Side-chain edits in a nanobody modelled against NsrR

A binder at this site on NsrR, a nitrite-sensitive transcriptional repressor from Gammaproteobacteria, faced a mixed chemical surface: apolar side chains and exposed backbone groups, bordered by lysines and arginines. All structures and effects on binding described here were computed rather than measured.

Target sequence: MRITSFTDYSLRTLMYLANLPADQLSSIKEVSTFYNISQNHMSKVIAQLAKCGYIHTIKGKGGGISLAISPDKIRIGRVIQQLEKKLDGVDCLSSNCPLQPGCKLKIALIKAVESYITTLNEYTLADFVENNEDISYLLQLDPT

Starting nanobody: EVQLVESGGGLVQAGGSLRLSCVASGIDSGLDVMAWYRQPPGNERDWVATISDRGRFYADSVKGRFTVSRDNAKNTLYLQMNSLEPEDTATYYCWDIEYGIWGQGTLVTVSS

The predicted pose of the binder on its target:
Amino acid sequence: MRITSFTDYSLRTLMYLANLPADQLSSIKEVSTFYNISQNHMSKVIAQLAKCGYIHTIKGKGGGISLAISPDKIRIGRVIQQLEKKLDGVDCLSSNCPLQPGCKLKIALIKAVESYITTLNEYTLADFVENNEDISYLLQLDPT
Amino acid sequence: EVQLVESGGGLVQAGGSLRLSCVASGIDSGLDVMAWYRQPPGNERDWVATISDRGRFYADSVKGRFTVSRDNAKNTLYLQMNSLEPEDTATYYCWDIEYGIWGQGTLVTVSS
């Protein structure tokens, strides 16, 4: 199973913000420069994360973006679940099995997705930031 | 088992106020990060407000009109909604981020 690039950059943005001191703001420009993506793409990521309640935006001079929730309260599986709409709409394609009423394959796939989310909810955003320089490097975060 | 039950919805005239409640049961340590969402008729569920250890945060559409709060002694999350507009018509849900659960929702209808 592969998350979308939108969700991938959303998680990266959350990790970037989690590596900052709690009172430090960032900007669309800073995060987009760090990950080498367009500011237009990052602006959409930031807008969705704000709409989901994970980040707070402060408009105007001296404003910026920051986490609205402490990293130790952000469960990775919850973030993916909120951002990946296809996880909630499993039956939108031709998934009918003409041999089986109630489509046992669809039910099994739903259970697999639930297991995937449950596993990721064993981790918080803080688990990938605190004492995890290798994780930050693997996600291309700058620990300094 | 943790369950969330919303209440306080109803029919109200534009400019009016309502206070929604969300009572959590099965919690042994009080509420932590909680949020309100709403689903307008025929639309997706939209974020409204969050209360966390970092403060209270609001969607731009409700800022200045709505106030989120909680009473951990009663395991209850509140949403005070003032200056209601017809666009606020929706089913309102509470969300507990730690347990990953939704309530069943309470309907708010704002008439013009």

Numbering is sequential along each chain, not by antibody convention. Edited residues belong to the binder, and each mutant was built on and compared with the incumbent, the best design so far.

(1) R54K+Y99T altered Arg54 in CDR2, which lay against target Ala68, Ile69 and Ser70 and hydrogen-bonded to Ser70 and the Leu67 backbone, and Tyr99 in CDR3, whose backbone bonded to target Arg78. The pair seemed to leave predicted affinity about where it was, and was not kept. Lys54 covered the same stretch without the hydrogen bonds, Thr99 retained the backbone bond, and binder Glu98 gained a salt bridge to target Arg75. Another long cation could apparently replace arginine.

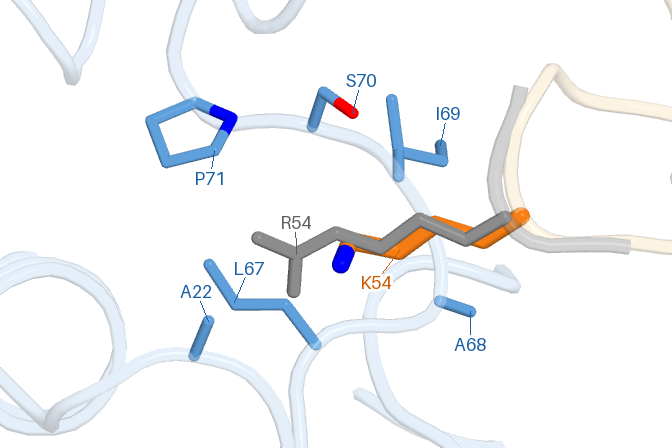
R54K beside target Leu67 to Pro71, with the old side chain gray, the new one orange and target residues blue. In every panel, a dashed line is a polar contact in that particular model; some don't hold up in repeat predictions, and the text doesn't count them.

(2) F57Y added a hydroxyl to Phe57 in CDR2, which rested on target His56 and Ala68. With it in place, predicted binding was far weaker than for the incumbent. No reliable complex emerged, leaving the cost of so small a change unexplained.

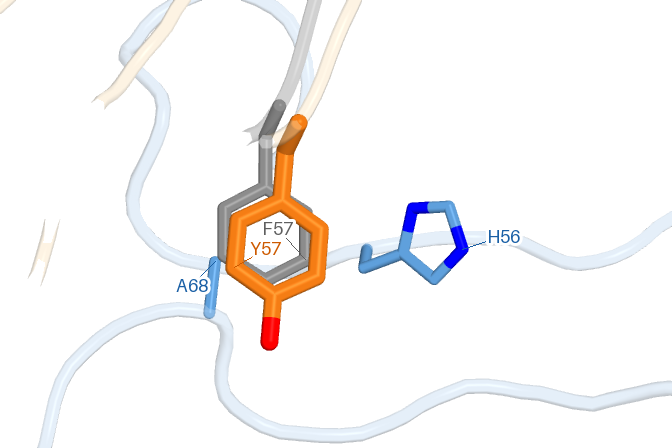
F57Y beside target His56 and Ala68.

(3) R54S shortened the arginine that spanned target Leu67 to Ser70. Under this edit, computed affinity moved sharply downward. The binder could not be placed with confidence, perhaps because serine lacked the reach and charge shared by arginine and lysine.

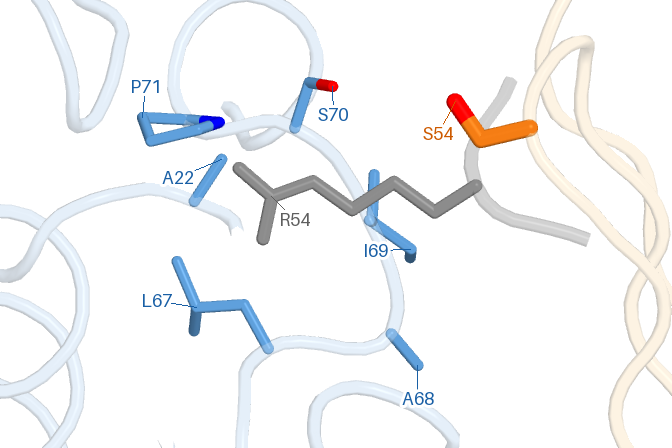
R54S overlaid on the earlier pose, near target Leu67 to Pro71.

(4) R54H exchanged the same arginine, with its two hydrogen bonds to the target, for histidine. The edit was predicted to weaken binding greatly. The binding geometry was uncertain, suggesting that a shorter, mostly neutral ring was also a poor substitute.

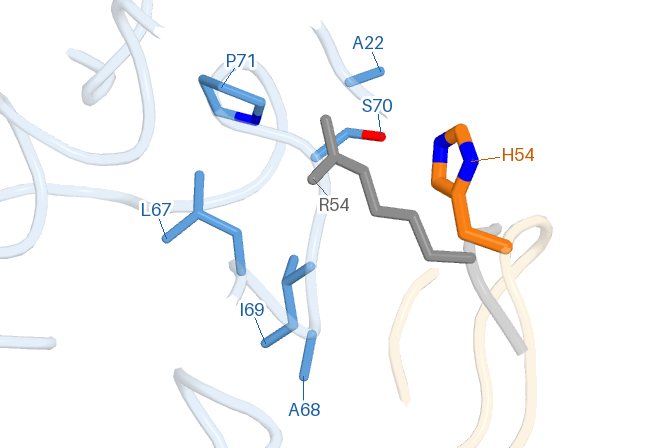
R54H overlaid on the earlier pose, near target Leu67 to Pro71.

(5) S52T+F57Y changed Ser52 in CDR2, hydrogen-bonded to the backbone of target Ala68, and the ring against target His56 and Ala68. Introduced into the incumbent, the pair produced a large predicted loss in binding. No dependable arrangement was found, and since F57Y alone had done likewise, threonine's effect remained unknown.

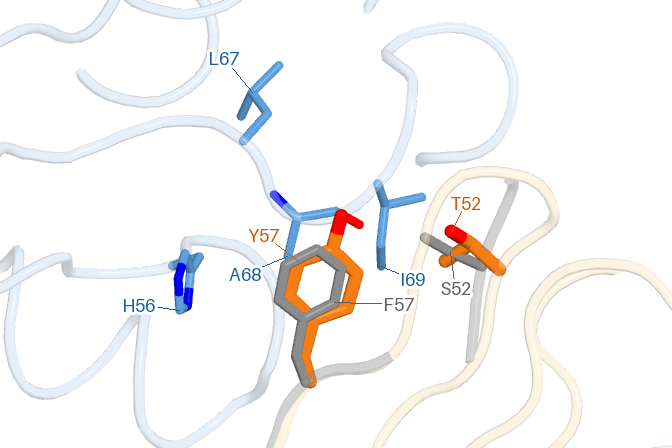
S52T+F57Y overlaid on the earlier pose, near target His56, Ala68 and Ile69.

(6) D32N+R54N neutralized Asp32 in CDR1, salt-bridged to target Lys73, and the arginine along target Leu67 to Ser70. These edits appeared to leave modelled affinity far lower. The interface was unresolved. Shortening residue 54 might have sufficed, although losing the acid could have contributed.

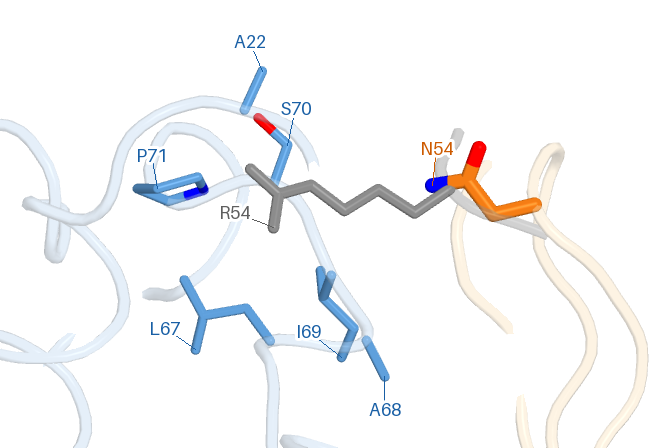
R54N beside target Leu67 to Pro71.

(7) D32W+F57H replaced the acid paired with target Lys73 and the phenyl ring on target His56 and Ala68. With both in place, computed binding was much weaker than for the incumbent. Without a trustworthy complex, added bulk and lost charge at 32 could not be separated from added polarity at 57.

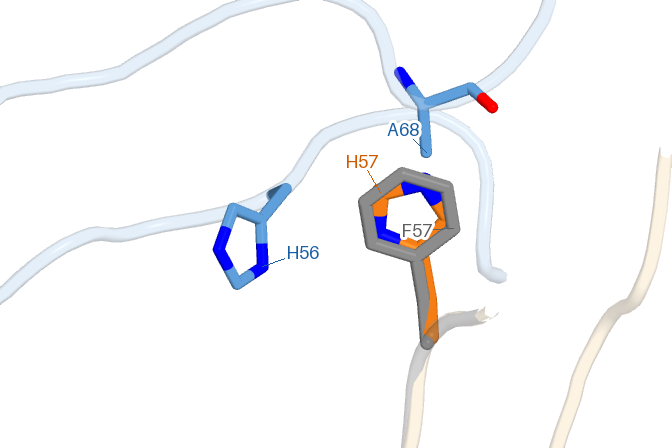
F57H overlaid on the earlier pose, near target His56 and Ala68.

(8) V33P substituted the CDR1 valine that contacted target Ile69 and Lys73. Predicted affinity moved upward, and this mutant became the incumbent. Pro33 kept both contacts, while binder Arg54, Ile97 and Glu98 gained packing against target Leu67, Ile69 and Arg75, respectively. Binder Asp32 lost its salt bridge, and binder Tyr37 its hydrogen bond to target Gln82. Proline restricts the backbone and may have settled the loop into a better overall fit.

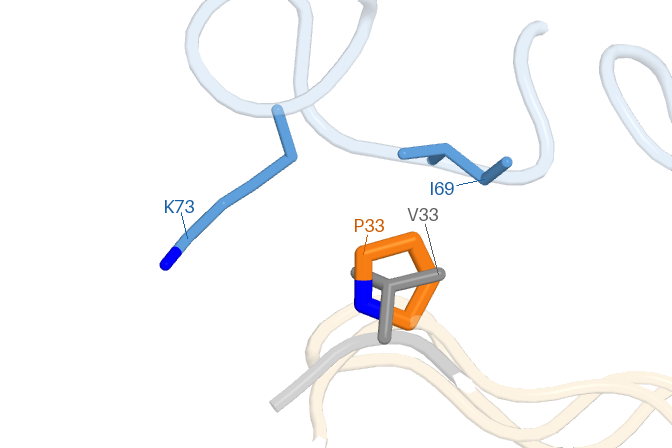
V33P beside target Ile69 and Lys73.

(9) P33I+F57L put branched aliphatic residues in place of the proline on target Ile69 and Lys73 and the ring on target His56 and Ala68. The combination was predicted to weaken binding severely. No convincing placement remained, possibly through loss of loop rigidity, aromatic packing or both.

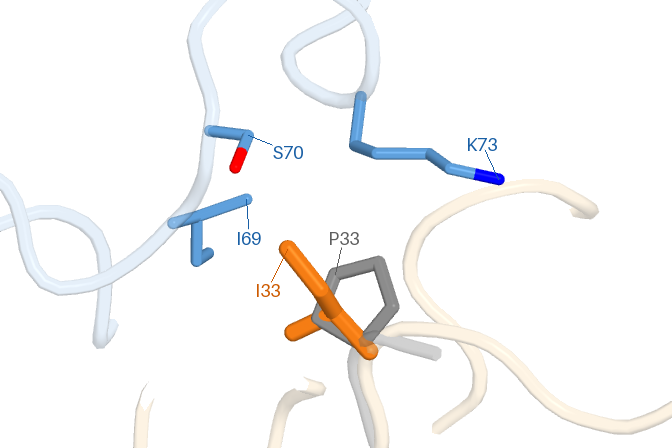
P33I overlaid on the earlier pose, near target Ile69, Ser70 and Lys73.

(10) F57A removed the ring that met target His56 and Ala68. In the incumbent, it produced a loss in computed binding. Ala57 only grazed His56, and although binder Tyr37 regained its bond to target Gln82, this apparently did not repay the lost packing.

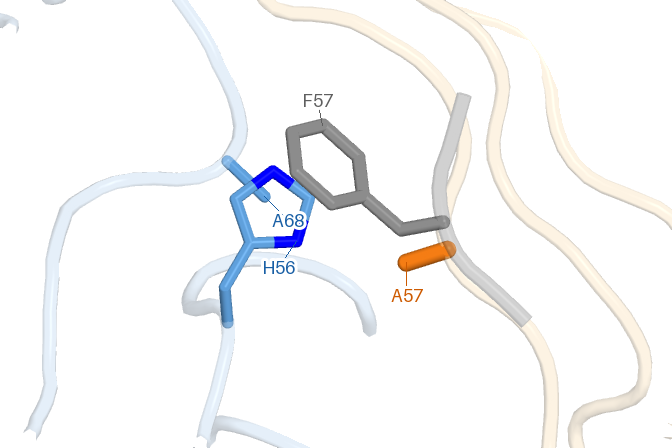
F57A beside target His56 and Ala68.

(11) S52G+I97T removed the hydroxyl bonded to target Ala68 and changed Ile97 in CDR3, which lay on target Tyr54 and Ile69. The pair seemed to leave predicted affinity much lower. The model gave no secure orientation, and either a lost hydrogen bond or reduced apolar contact could have been responsible.

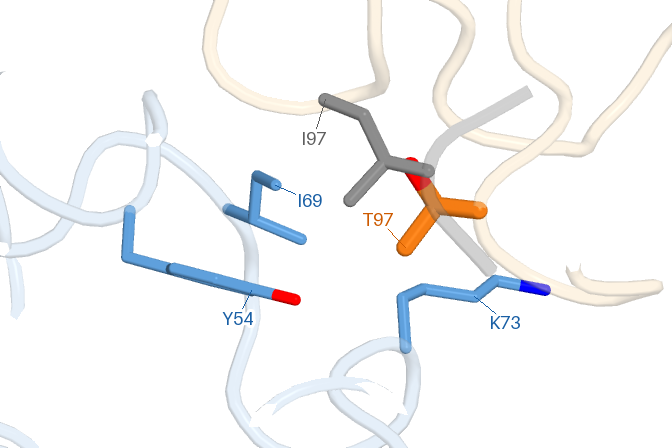
I97T beside target Tyr54, Ile69 and Lys73.

(12) F57Y+Y99R revisited the ring on target His56 and Ala68 and replaced the tyrosine whose backbone bonded to target Arg78. With both in place, predicted binding was stronger than for the incumbent, and both were carried forward. Tyr57 and Arg99 made the same contacts as their predecessors, so these did not explain the gain. Because F57Y had been damaging in the starting design, its acceptance here probably depended on Pro33, Arg99 or both.

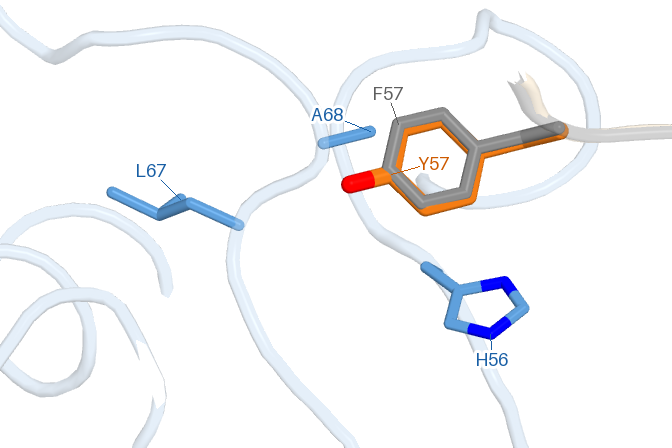
F57Y beside target His56, Leu67 and Ala68.

(13) D32Y+S52Y enlarged Asp32, by then only brushing target Lys73, and Ser52, still bonded to the backbone of target Ala68. Under these edits, modelled affinity fell steeply. No well-defined complex formed. Tyrosine may have been too large for the serine's place, although that edit was not isolated.

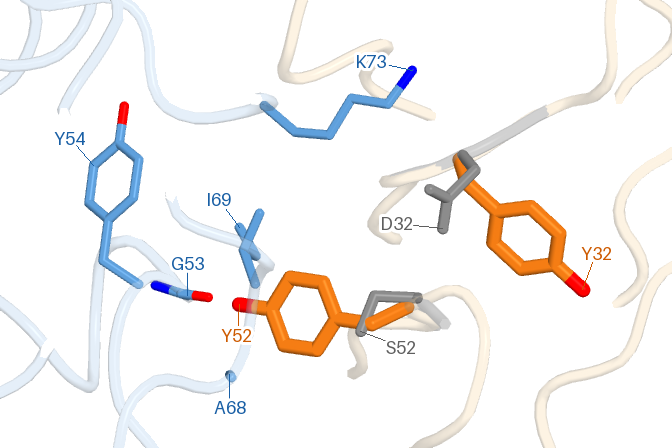
D32Y+S52Y overlaid on the earlier pose, near target Tyr54, Ala68, Ile69 and Lys73.

(14) Y57K exchanged the ring on target His56 and Ala68 for a flexible cation. It was predicted to weaken binding greatly. Lys57 retained contact with His56 but not Ala68, while binder Trp95 gained contact with target Gln82. A flat ring probably covered this patch better, and lysine may have added a cost for partly burying its charge.

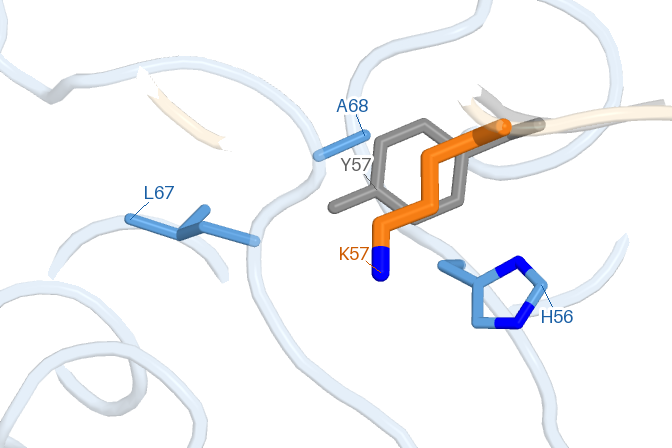
Y57K beside target His56, Leu67 and Ala68.

(15) S52M+E98K replaced the serine bonded to target Ala68 and reversed the charge of Glu98 in CDR3, then salt-bridged to target Lys73 and Arg75. Introduced together, they produced a large loss in predicted binding. The contacts could not be reliably assigned. Repulsion from the basic pair and crowding by methionine were both plausible causes.

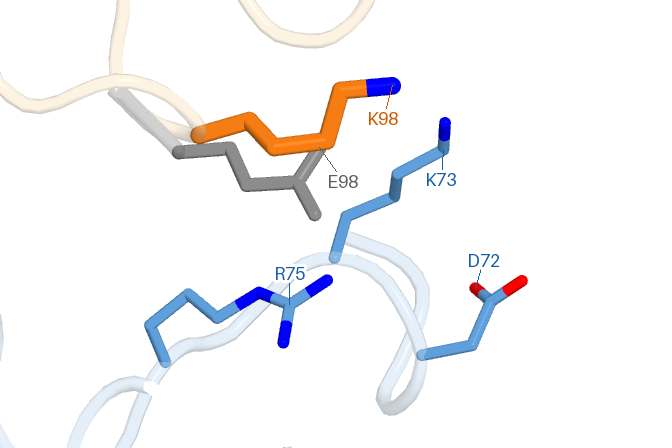
E98K overlaid on the earlier pose, near target Asp72, Lys73 and Arg75.

(16) Y58P+I97Y changed Tyr58 in CDR2, which had no persistent target contact, and Ile97, then resting on target Ile69. The pair appeared to leave computed affinity higher, and this mutant became the incumbent. Tyr97 lay against target Tyr54 and Ile69, hydrogen-bonded to the Cys52 backbone, and bonded through its own backbone to Arg78. Binder Thr50 gained packing on target Ile69, and binder Asp53 and Arg54 gained bonds to target Ser70 and Leu67, respectively, while binder Glu98 lost some packing. Tyrosine's ring and hydroxyl offered a likely explanation, but Pro58, though still without steady contact, may have helped by reshaping CDR2.

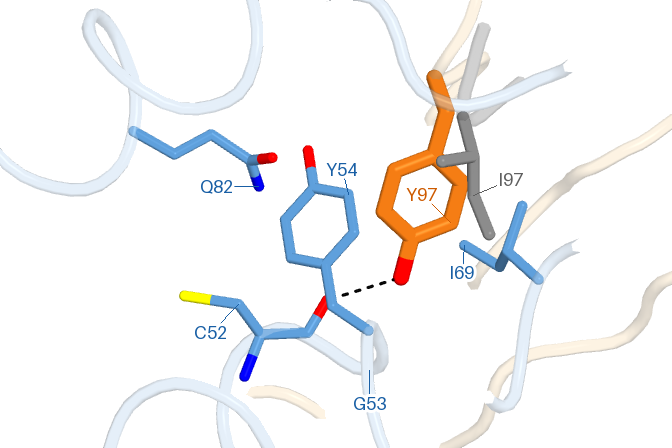
I97Y beside target Cys52, Tyr54 and Ile69.

(17) Y97K replaced the tyrosine that engaged target Cys52, Tyr54, Ile69 and Arg78. With lysine in place, modelled binding was far weaker than for the incumbent. Lys97 kept the first three partners and bonded to target Gln82, but both it and binder Trp95 lost contact with target Arg78. This suggested that the position favored an aromatic ring over a cation near that arginine.

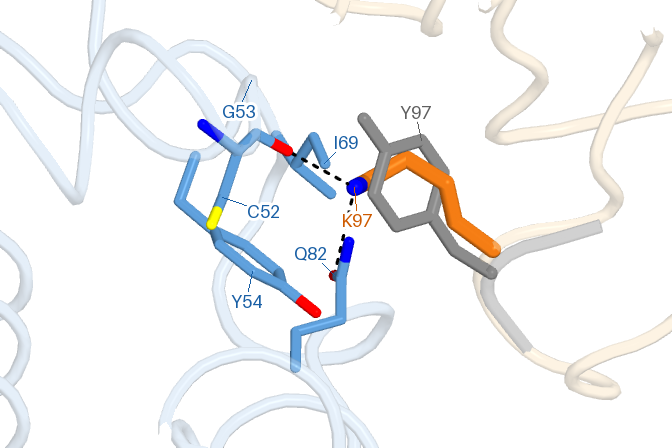
Y97K beside target Cys52, Tyr54, Ile69 and Gln82.

(18) Y97I+E98Q reverted the tyrosine on target Tyr54 and Ile69 and neutralized Glu98, which had a salt bridge to target Arg75 and a backbone bond to target Arg78. The pair was predicted to weaken binding. Ile97 touched only Ile69, Gln98 lay against target Lys73 and Arg75 and hydrogen-bonded to the latter, and binder Trp95 lost contact with target Arg78 and Gln82. The missing ring and missing charge may both have mattered.

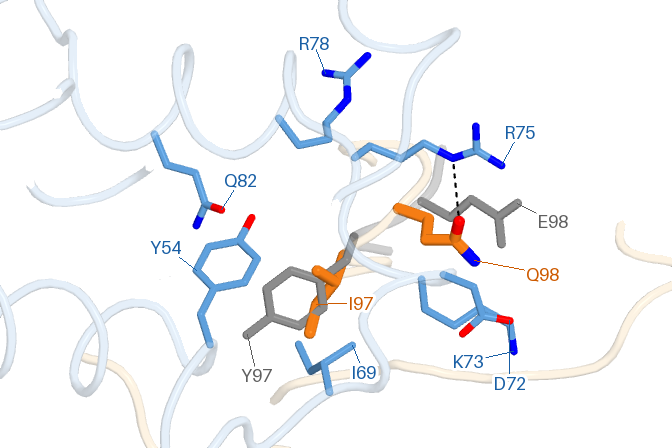
Y97I+E98Q beside target Tyr54, Ile69, Lys73, Arg75 and Arg78.

The best design carried V33P+F57Y+Y58P+I97Y+Y99R. Its interface was modelled with confidence, and it was predicted to bind far better than the starting nanobody.

Final sequence: EVQLVESGGGLVQAGGSLRLSCVASGIDSGLDPMAWYRQPPGNERDWVATISDRGRYPADSVKGRFTVSRDNAKNTLYLQMNSLEPEDTATYYCWDYERGIWGQGTLVTVSS

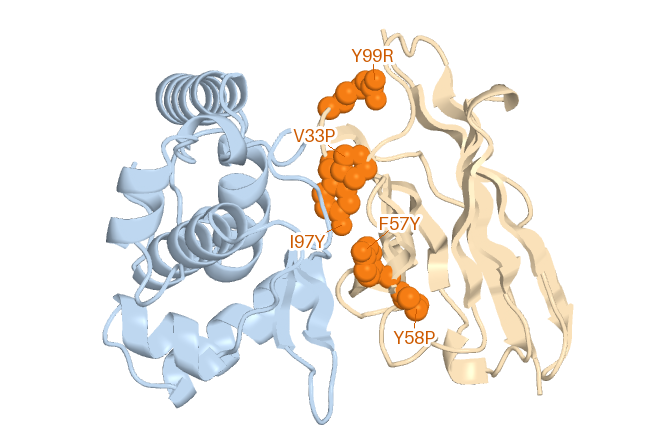
The final complex, with the target pale blue, the binder pale orange and side chains that differ from the start as orange spheres.

Overall, the predictions favored a binder that covered target Ile69 and Tyr54 while hydrogen-bonding to the nearby backbone. In CDR2, this meant a long cation at 54 along target Leu67 to Ser70, an aromatic ring at 57 on target His56 and Ala68, and probably a small hydroxyl residue at 52, a position edited only in pairs. Proline was favored at 33 in CDR1. In CDR3, the preferred design had tyrosine at 97 and an acid at 98 facing target Arg75, while position 99 bonded through its backbone and accepted varied side chains. Binder Tyr37, Trp47, Asp60 and Trp95 also contacted the target but were never varied.

The predictions disfavored shorter residues at 54, alanine at 57, lysine at 57 or 97 and, less certainly, bulk at 52 or charge reversal at 98. They also depended on context, since tyrosine at 57 was costly in the starting sequence yet belonged to the best design.